The target is S-alkylcysteine N-acetyltransferase from Bacillus subtilis, and the starting design is a helical minibinder of 66 residues. All structures and binding effects here are computed from models, not measured.

Target sequence: MSDDIFRLATVEDASELLKLVNSAFQPIRQLDIDWPSTRADIQMVSENIEHHSAIVLERDGKLISTITIRFPWESETPPSKYPFVWWFATLPEYKGQGAGSKLLTYVEEKVLRDMLKAPALTLGTSARKHPWLADMYRRRGYEVYFEQEKDGDIGVMMHKVLIPERFNPTLLGAPSWA

Starting binder: DRRRRRRRREIREIILQWAELVVDDDDVRDEIRRAGDNPDVDADALIAIFRKYLRSALRRLLESDR

Modelled complex:
């Protein structure tokens, strides 16, 4: 019955992935948060797939959740020197079934910690306009390491330590947009 | 320009450190090491080699968990 498959997205997934991202970020757009994912189009999705590591959770042939890993060498001004995750989205009709949590745990533990030996990962979110998302990450062990007030919001950068004995906090840095 | 060069040196160091930890193919590891030891090889070439390896390794991991 449960037939969950984790895999890398390919450009052939771009159209379905765009629909997933658009539906998942619709509520974020209603909060007047201006993230790239709220303005996604087919070219942005395709570039995200081609330049970064977009991982999807597929259930019964359908893409139900996704997250993209950006490595620091994949941009000229990376957000940190650790992997950065963004475009974390779950289809609204599959929320409440643990799909997003399952994907994030898989990426944190199997991909980043165990395979890639990454000491930490980072992400950005909204502390004022979307405080319950930041609280969700805190409950998962993420901590804020940088804040910036902009356009009526408080943008935060958060990190989670995956391998404490190898973690170097000076590699977090300030985000390039700060 | 000085800041850009410093960032690229730091990225090279990160890639080389990760390659020593995660690359399990001796030929790929040697290719990355040779590129990293050659100051005439630019950072983009090193990044391309390592990115290709990571995408292949991720594909293998995700397929083996099925």
């Amino acid at each position: 019955m449960s037939d969950d498959i984790f895999r890398l997205a390919t450009v052939e997934d771009a159209s379905e992935l765009l629909k997933l991202v658009n539906s998942a970020f619709q509520p974020i757009r209603q909060l007047d948060i201006d993230w790239p994912s709220t303005r996604a189009d087919i070219q942005m999705v395709s570039e995200n797939i081609e330049h970064h590591s977009a991982i999807v959770l597929e259930r019964d042939g359908k893409l139900i959740s996704t997250i993209t890993i950006r490595f620091p060498w994949e941009s000229e001004t990376p957000p940190s020197k650790y992997p950065f995750v963004w475009w974390f989205a779950t289809l609204p009709e599959y929320k409440g079934q643990g799909a997003g949590s399952k994907l994030l745990t898989y990426v944190e533990e199997k991909v980043l910690r165990d395979m890639l030996k990454a000491p930490a990962l980072t992400l950005g979110t909204s502390a004022r306009k979307h405080p319950w998302l930041a609280d969700m990450y805190r409950r998962r062990g993420y901590e804020v390491y940088f804040e910036q007030e902009k356009d009526g919001d408080i943008g935060v950068m958060m990190h989670k330590v995956l391998i404490p004995e190898r973690f170097n906090p000076t590699l977090l840095g300030a985000p390039s947009w700060a | 320009d000085r800041r850009r060069r410093r960032r690229r040196r730091e990225i090279r160091e990160i890639i080389l450190q990760w390659a020593e930890l995660v690359v399990d193919d001796d030929d790929v590891r040697d290719e990355i090491r040779r590129a990293g030891d050659n100051p005439d090889v630019d950072a983009d070439a090193l990044i391309a080699i390592f990115r290709k390896y990571l995408r292949s390794a991720l594909r293998r991991l995700l397929e083996s968990d099925r």

The binder rests on the target through its first and third helices. Its I11, I15, W18, I47, F50 and L54 gather around the target's W73, while its L58, L61 and L62 cover a patch that includes the target's L8, V111 and M115. At the edges, binder R4, E10 and D65 form salt bridges with target E76, K81 and K110. Each step mutates the reference, the best design so far.

Problem 1. Explain whether I to V at position 47, with L to F at position 62, gains or loses predicted affinity.

Solution. It gains predicted affinity, and both mutations enter the reference. Both lie in helix 3, where V47 still packs on target W73. F62 keeps leucine's contacts with target F6, R7, L8 and Y106 and adds I55. The ring may fill this largely hydrophobic site better, though neither mutation is tested alone.

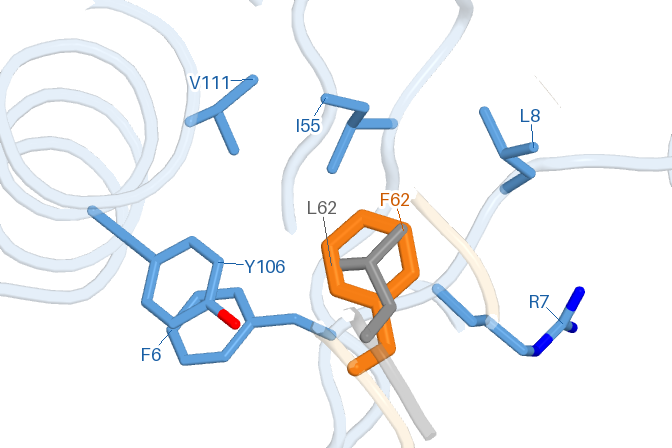
L to F at position 62 near target F6, L8, I55 and Y106, with the old side chain gray, the new one orange and target residues blue. In every panel, a dashed line is a polar contact in that particular model; the text follows the consensus of the predictions, so the two can differ.

Problem 2. Does R to L at position 7 improve predicted binding?

Solution. No, modelled binding is worse. In helix 1, arginine lies against target E76 and W177, whereas leucine only grazes E76, T77 and P78. Binder R4 gains a salt bridge to E76, which apparently does not compensate.

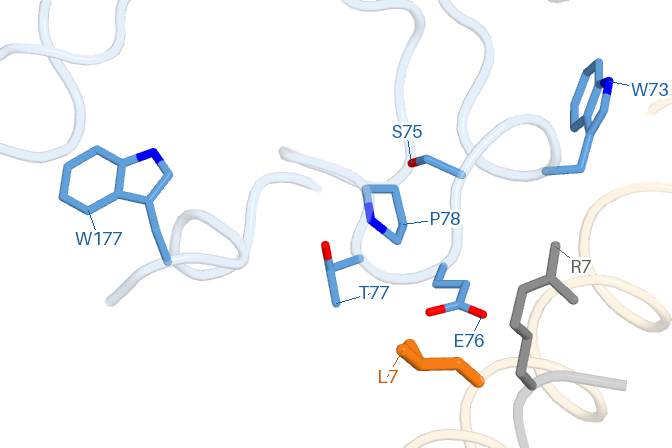
R to L at position 7, near target E76, T77, P78 and W177.

Problem 3. A colleague expects Q to D at position 17 to weaken binding. Does the model agree?

Solution. No, predicted binding is comparable, and the reference stays. Neither residue at this helix 1 position keeps steady contact with the target.

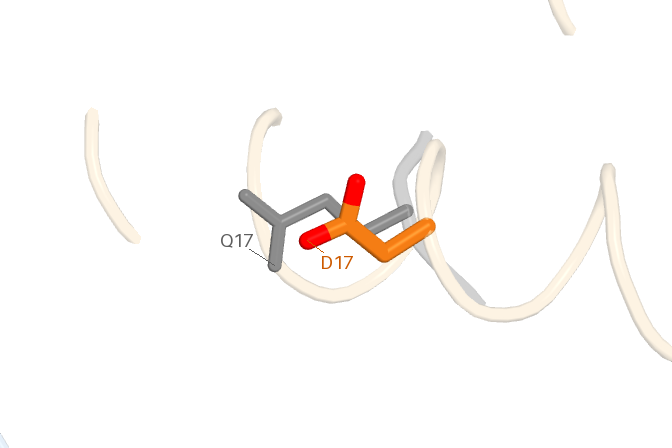
Q to D at position 17, with no target residue close enough to draw.

Problem 4. Do R to E at position 3 and L to F at position 54 together favour or disfavour modelled binding?

Solution. They disfavour it in the model. Position 3 loses a faint touch on target W177. In helix 3, F54 keeps target F71 but trades L116 for W73, and neighbouring contacts rearrange. The bulkier ring may disturb the packing, but either mutation could be responsible.

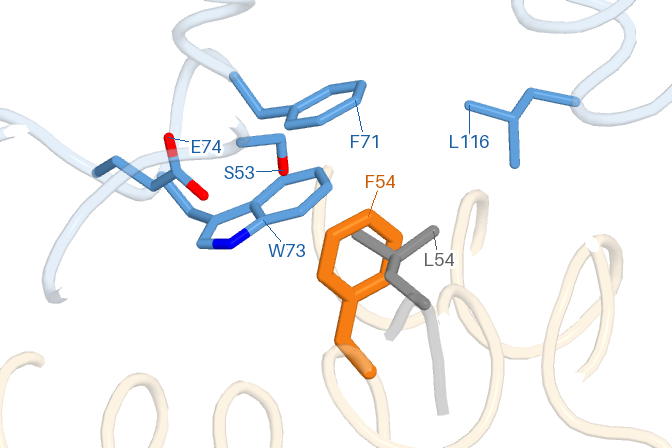
L to F at position 54, near target F71, W73 and L116.

Problem 5. Does R to K at position 59 gain or lose predicted affinity?

Solution. Neither; predicted affinity is conserved, and the reference stays. Lysine keeps the charge and gives up only a marginal contact between helix 3 and target L8.

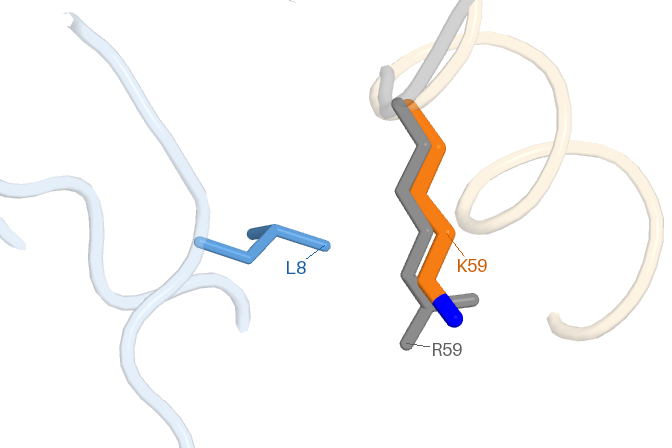
R to K at position 59, near target L8.

Problem 6. Does F to Q at position 62 make the modelled binding better?

Solution. No, it is predicted to bind far worse. Glutamine retains target R7 but loses F6, L8, I55 and Y106. A polar amide seems a poor substitute for the ring on this nonpolar surface.

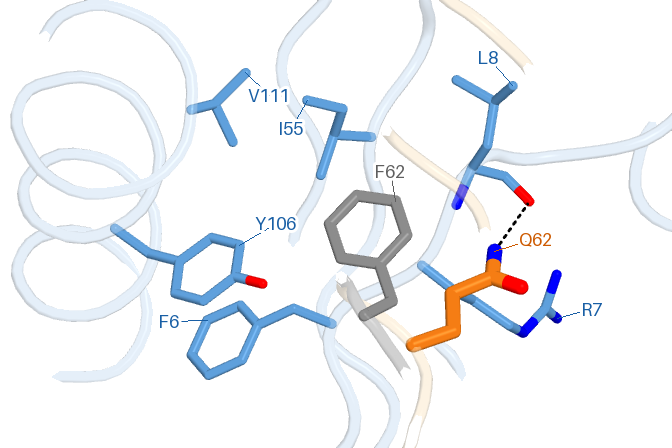
F to Q at position 62, near target F6, R7, L8, I55 and Y106.

Problem 7. Is a colleague right to expect poorer binding from R to I at position 7?

Solution. Yes, according to the prediction. Isoleucine holds on to target W177 but loses E76, which suggests that hydrophobic packing cannot replace a long, positive side chain beside this acid.

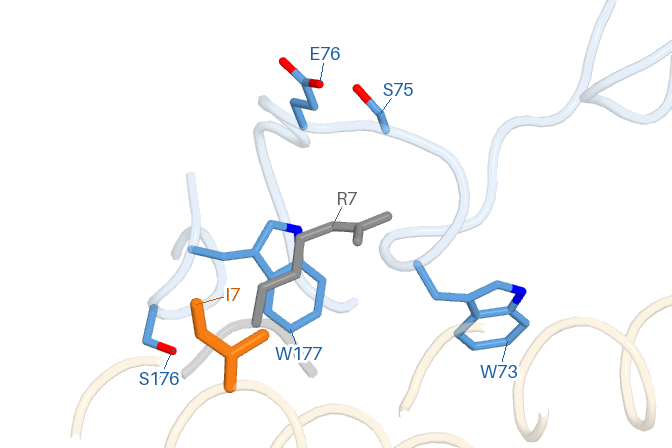
R to I at position 7, near target E76 and W177.

Problem 8. Take R to L at position 3, R to H at position 7, R to P at position 55 and R to N at position 59. Is modelled binding favoured or disfavoured?

Solution. Neither, the model suggests, so the reference stays. H7 packs on target S176 and W177, while L3 and N59 barely reach the target. P55 loses arginine's hydrogen bonds to the backbone of target I49, E50 and H52, and proline usually strains a helix. The contacts do not explain why this is tolerated.

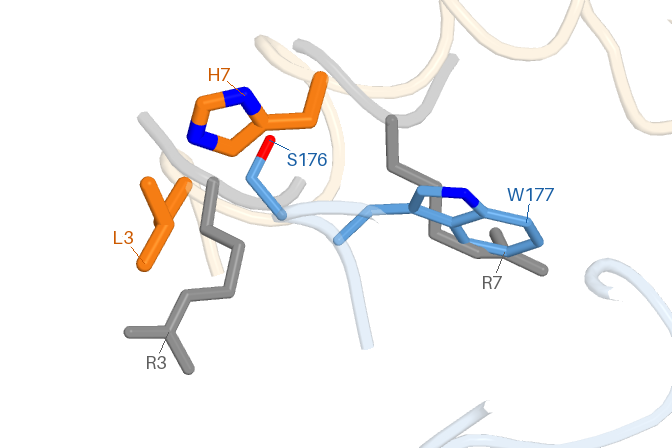
R to H at position 7 and R to L at position 3, near target S176 and W177, with the old binder laid onto the new pose.

Problem 9. Explain how predicted affinity responds to R to K at position 51 with D to W at position 65.

Solution. Predicted affinity falls sharply, and the model cannot place the binder reliably. In the reference, R51 only brushes the target, while D65, late in helix 3, hydrogen-bonds to target Y106 and pairs with K110. Losing that carboxylate is the likelier cause, but the mutations are not separated.

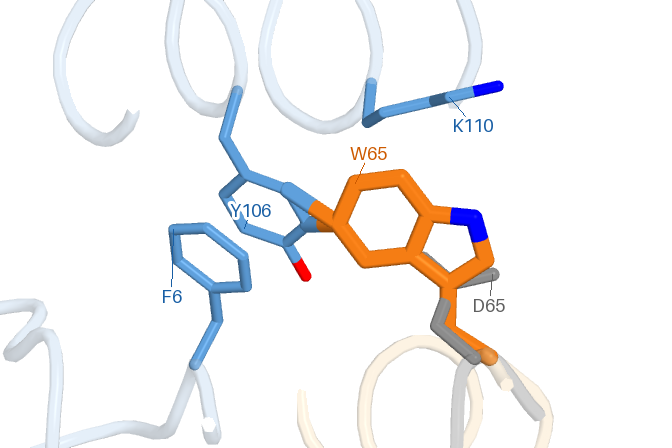
D to W at position 65, near target F6, Y106 and K110.

Problem 10. Does A to F at position 57 improve predicted binding?

Solution. No, modelled binding drops. The ring adds target L116 to alanine's contact with M115, but helix 3 neighbours R55, L58 and L61 lose target L8, V111 and K110, respectively. The extra bulk may nudge the helix out of place.

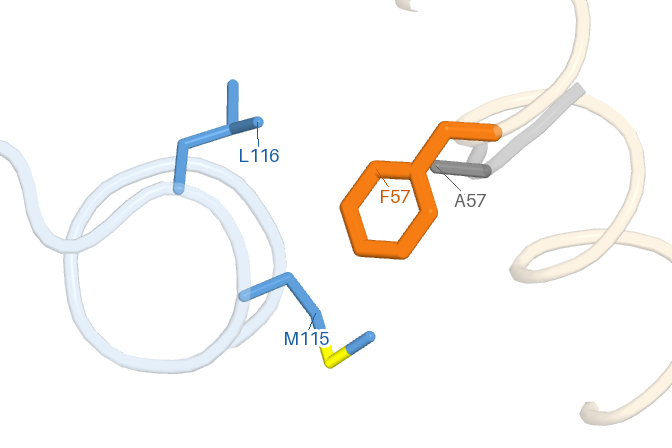
A to F at position 57, near target M115 and L116.

Problem 11. A colleague expects L to Y at position 58 to bind more poorly. Does the model agree?

Solution. No, predicted binding is comparable, and the reference stays. Tyrosine keeps target L8, V111 and M115 and adds a hydrogen bond to S53. Binder R55 meanwhile loses hydrogen bonds to target I49 and E50, so gains and losses may cancel.

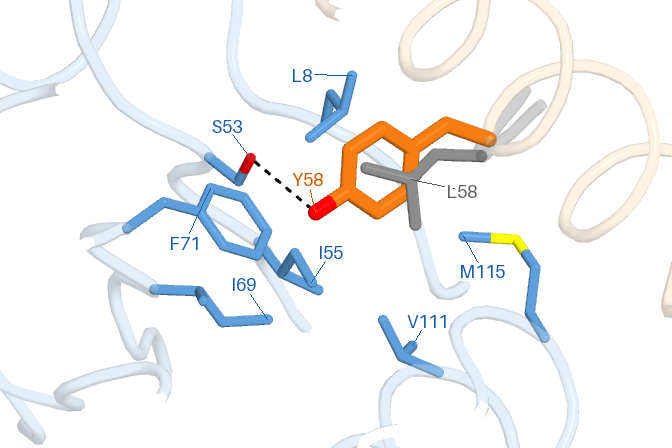
L to Y at position 58, near target L8, S53, V111 and M115.

Problem 12. Does I to L at position 14 favour or disfavour modelled binding?

Solution. It favours it in the model and joins the reference. Leucine keeps target W73 and also reaches P72. Its different branching may fit better, and it generally suits a helix better than isoleucine.

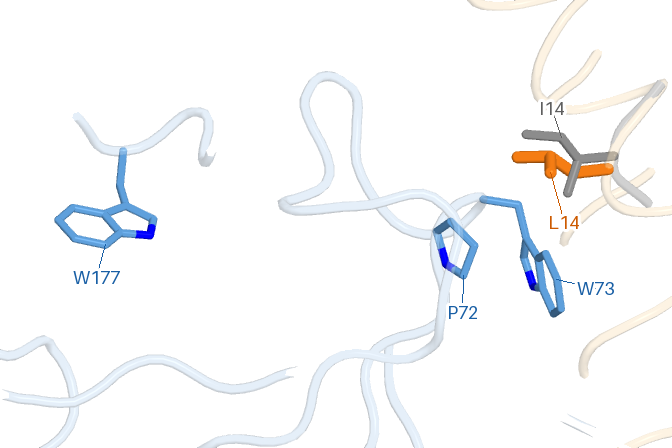
I to L at position 14, near target P72, W73 and W177.

Problem 13. On this new reference, does R to L at position 7 gain or lose predicted affinity?

Solution. It loses predicted affinity. Here arginine only skims target W73 and E76, while leucine packs on P78. The contacts alone do not explain the loss, though removing positive charge near E76 might.

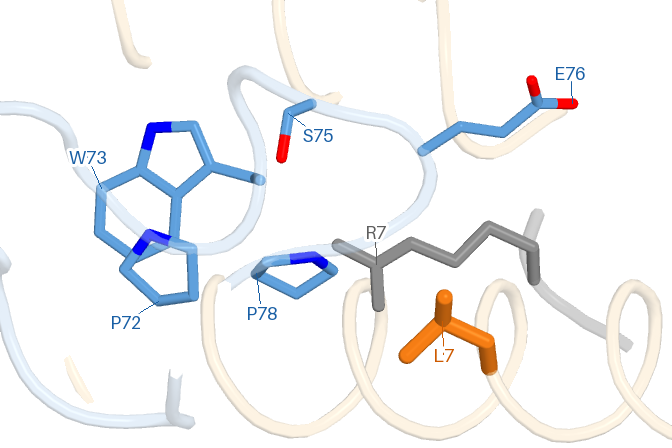
R to L at position 7, near target W73, E76 and P78.

Problem 14. Is predicted binding improved by L to H at position 21, V to G at position 22, V to A at position 28 and R to H at position 55?

Solution. Yes, modelled binding goes up, and all four are carried forward. H21 keeps target K117 and adds R166, G22 gives up most of valine's packing, and A28 in helix 2 has no steady target contact. H55 keeps target L8 and the hydrogen bond to H52's backbone, exchanging those to I49 and E50 for one to S53. No single mutation can be credited.

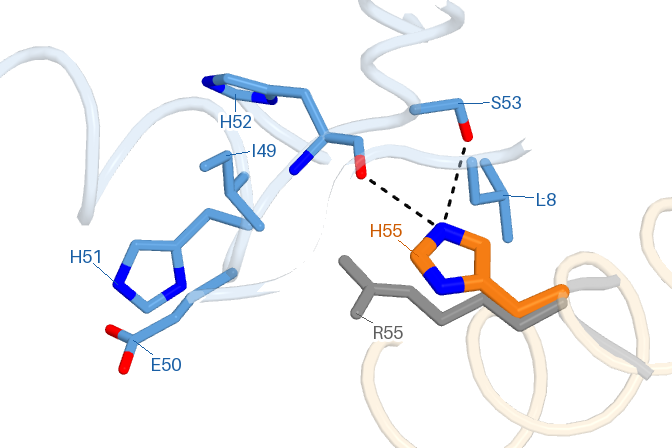
R to H at position 55, near target L8, I49, E50, H52 and S53.

Problem 15. Is a colleague right to expect weaker binding from I to V at position 15?

Solution. No, it is predicted to bind more strongly and becomes the reference. Both residues pack on target W73. Binder H21 shifts from target R166 to L116, and binder L14 loses P72 and K81. The smaller side chain may let helix 1 settle differently, but the contacts give no clear explanation.

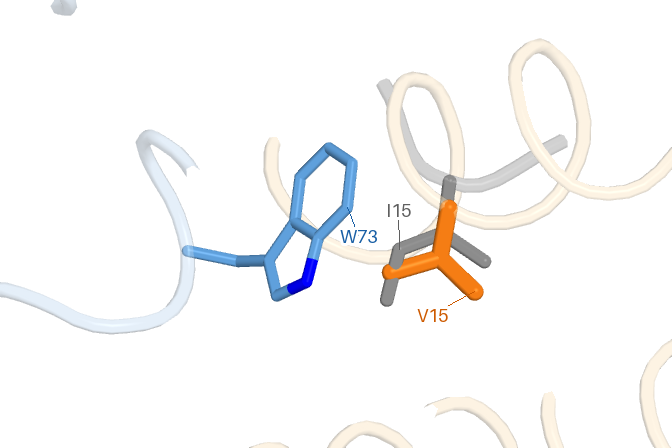
I to V at position 15, beside target W73.

Problem 16. With V15 in place, does R to L at position 7 favour or disfavour modelled binding?

Solution. It strongly disfavours predicted binding. Arginine now forms a salt bridge with target E76 as well as packing on W177. Leucine keeps only the packing, and binder H21 loses target L116 and K117. The lost charge pair plausibly explains the larger penalty.

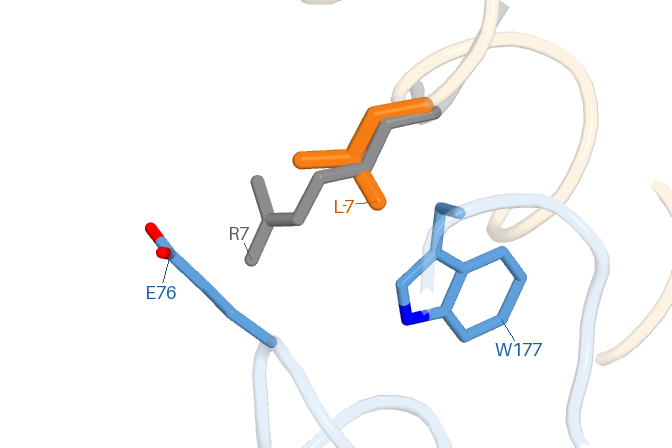
R to L at position 7, near target E76 and W177.

Problem 17. Explain whether R to K at position 29 gains or loses predicted affinity.

Solution. It loses predicted affinity, although neither residue at this helix 2 position steadily touches the target. Elsewhere, binder H21 loses target L116 and binder A57 gains M115. Any effect is presumably indirect.

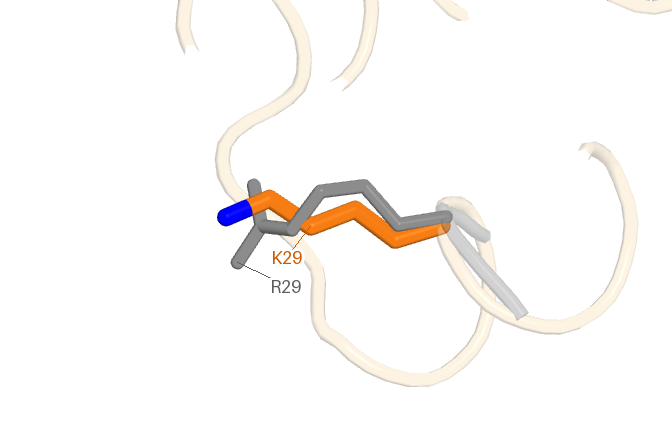
R to K at position 29, with no target residue close enough to draw.

Problem 18. Does W to F at position 18 improve predicted binding?

Solution. No, modelled binding stays about the same, and the reference keeps tryptophan. Phenylalanine loses target A118 but retains F71, W73 and P83, so a smaller aromatic ring seems sufficient in helix 1.

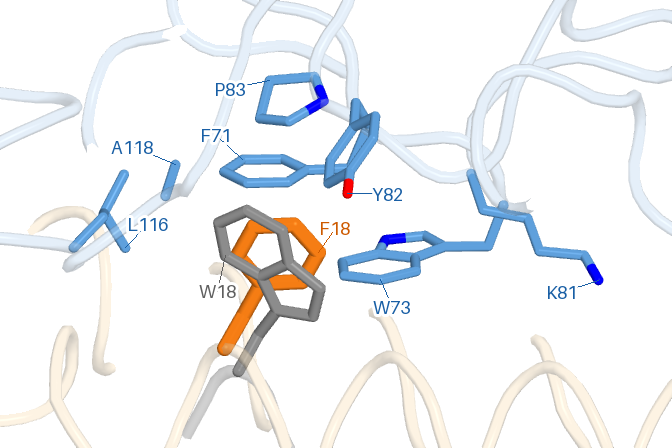
W to F at position 18, near target F71, W73, P83 and A118.

The best design comes from step 15 and carries L14, V15, H21, G22, A28, V47, H55 and F62. It is predicted to bind far better than the start, with a confidently modelled interface.

Final binder: DRRRRRRRREIRELVLQWAEHGVDDDDARDEIRRAGDNPDVDADALVAIFRKYLHSALRRLFESDR

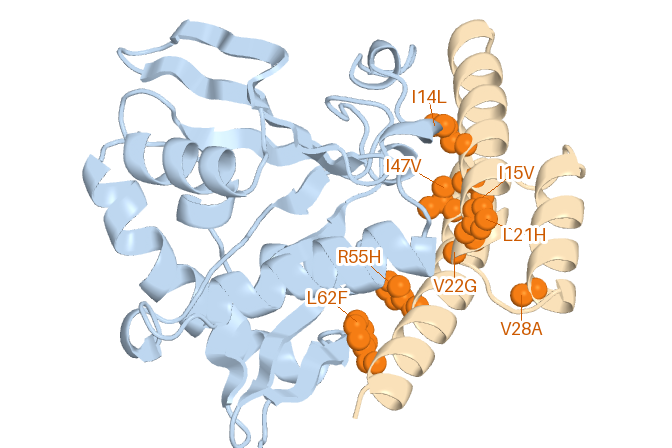
The whole final complex, with the target pale blue, the binder pale orange and side chains that differ from the start as orange spheres.

The predictions favour a binder that covers two hydrophobic areas. Around target F71 and W73, they favour leucine at binder position 14, valine at 15 and an aromatic ring at 18, supported by I11, V47, F50 and L54. Across target F6, L8, I55, V111 and M115, they favour phenylalanine at 62 and accept leucine or tyrosine at 58.

At the rim, they favour arginine at 7 beside target E76 and, less certainly, aspartate at 65 beside Y106 and K110. Histidines at 21 and 55 belong to the best design but are not tested alone. The models argue against leucine or isoleucine at 7, glutamine at 62, a bulky ring at 57 and possibly 54, and lysine at 29, even though that position lies off the interface.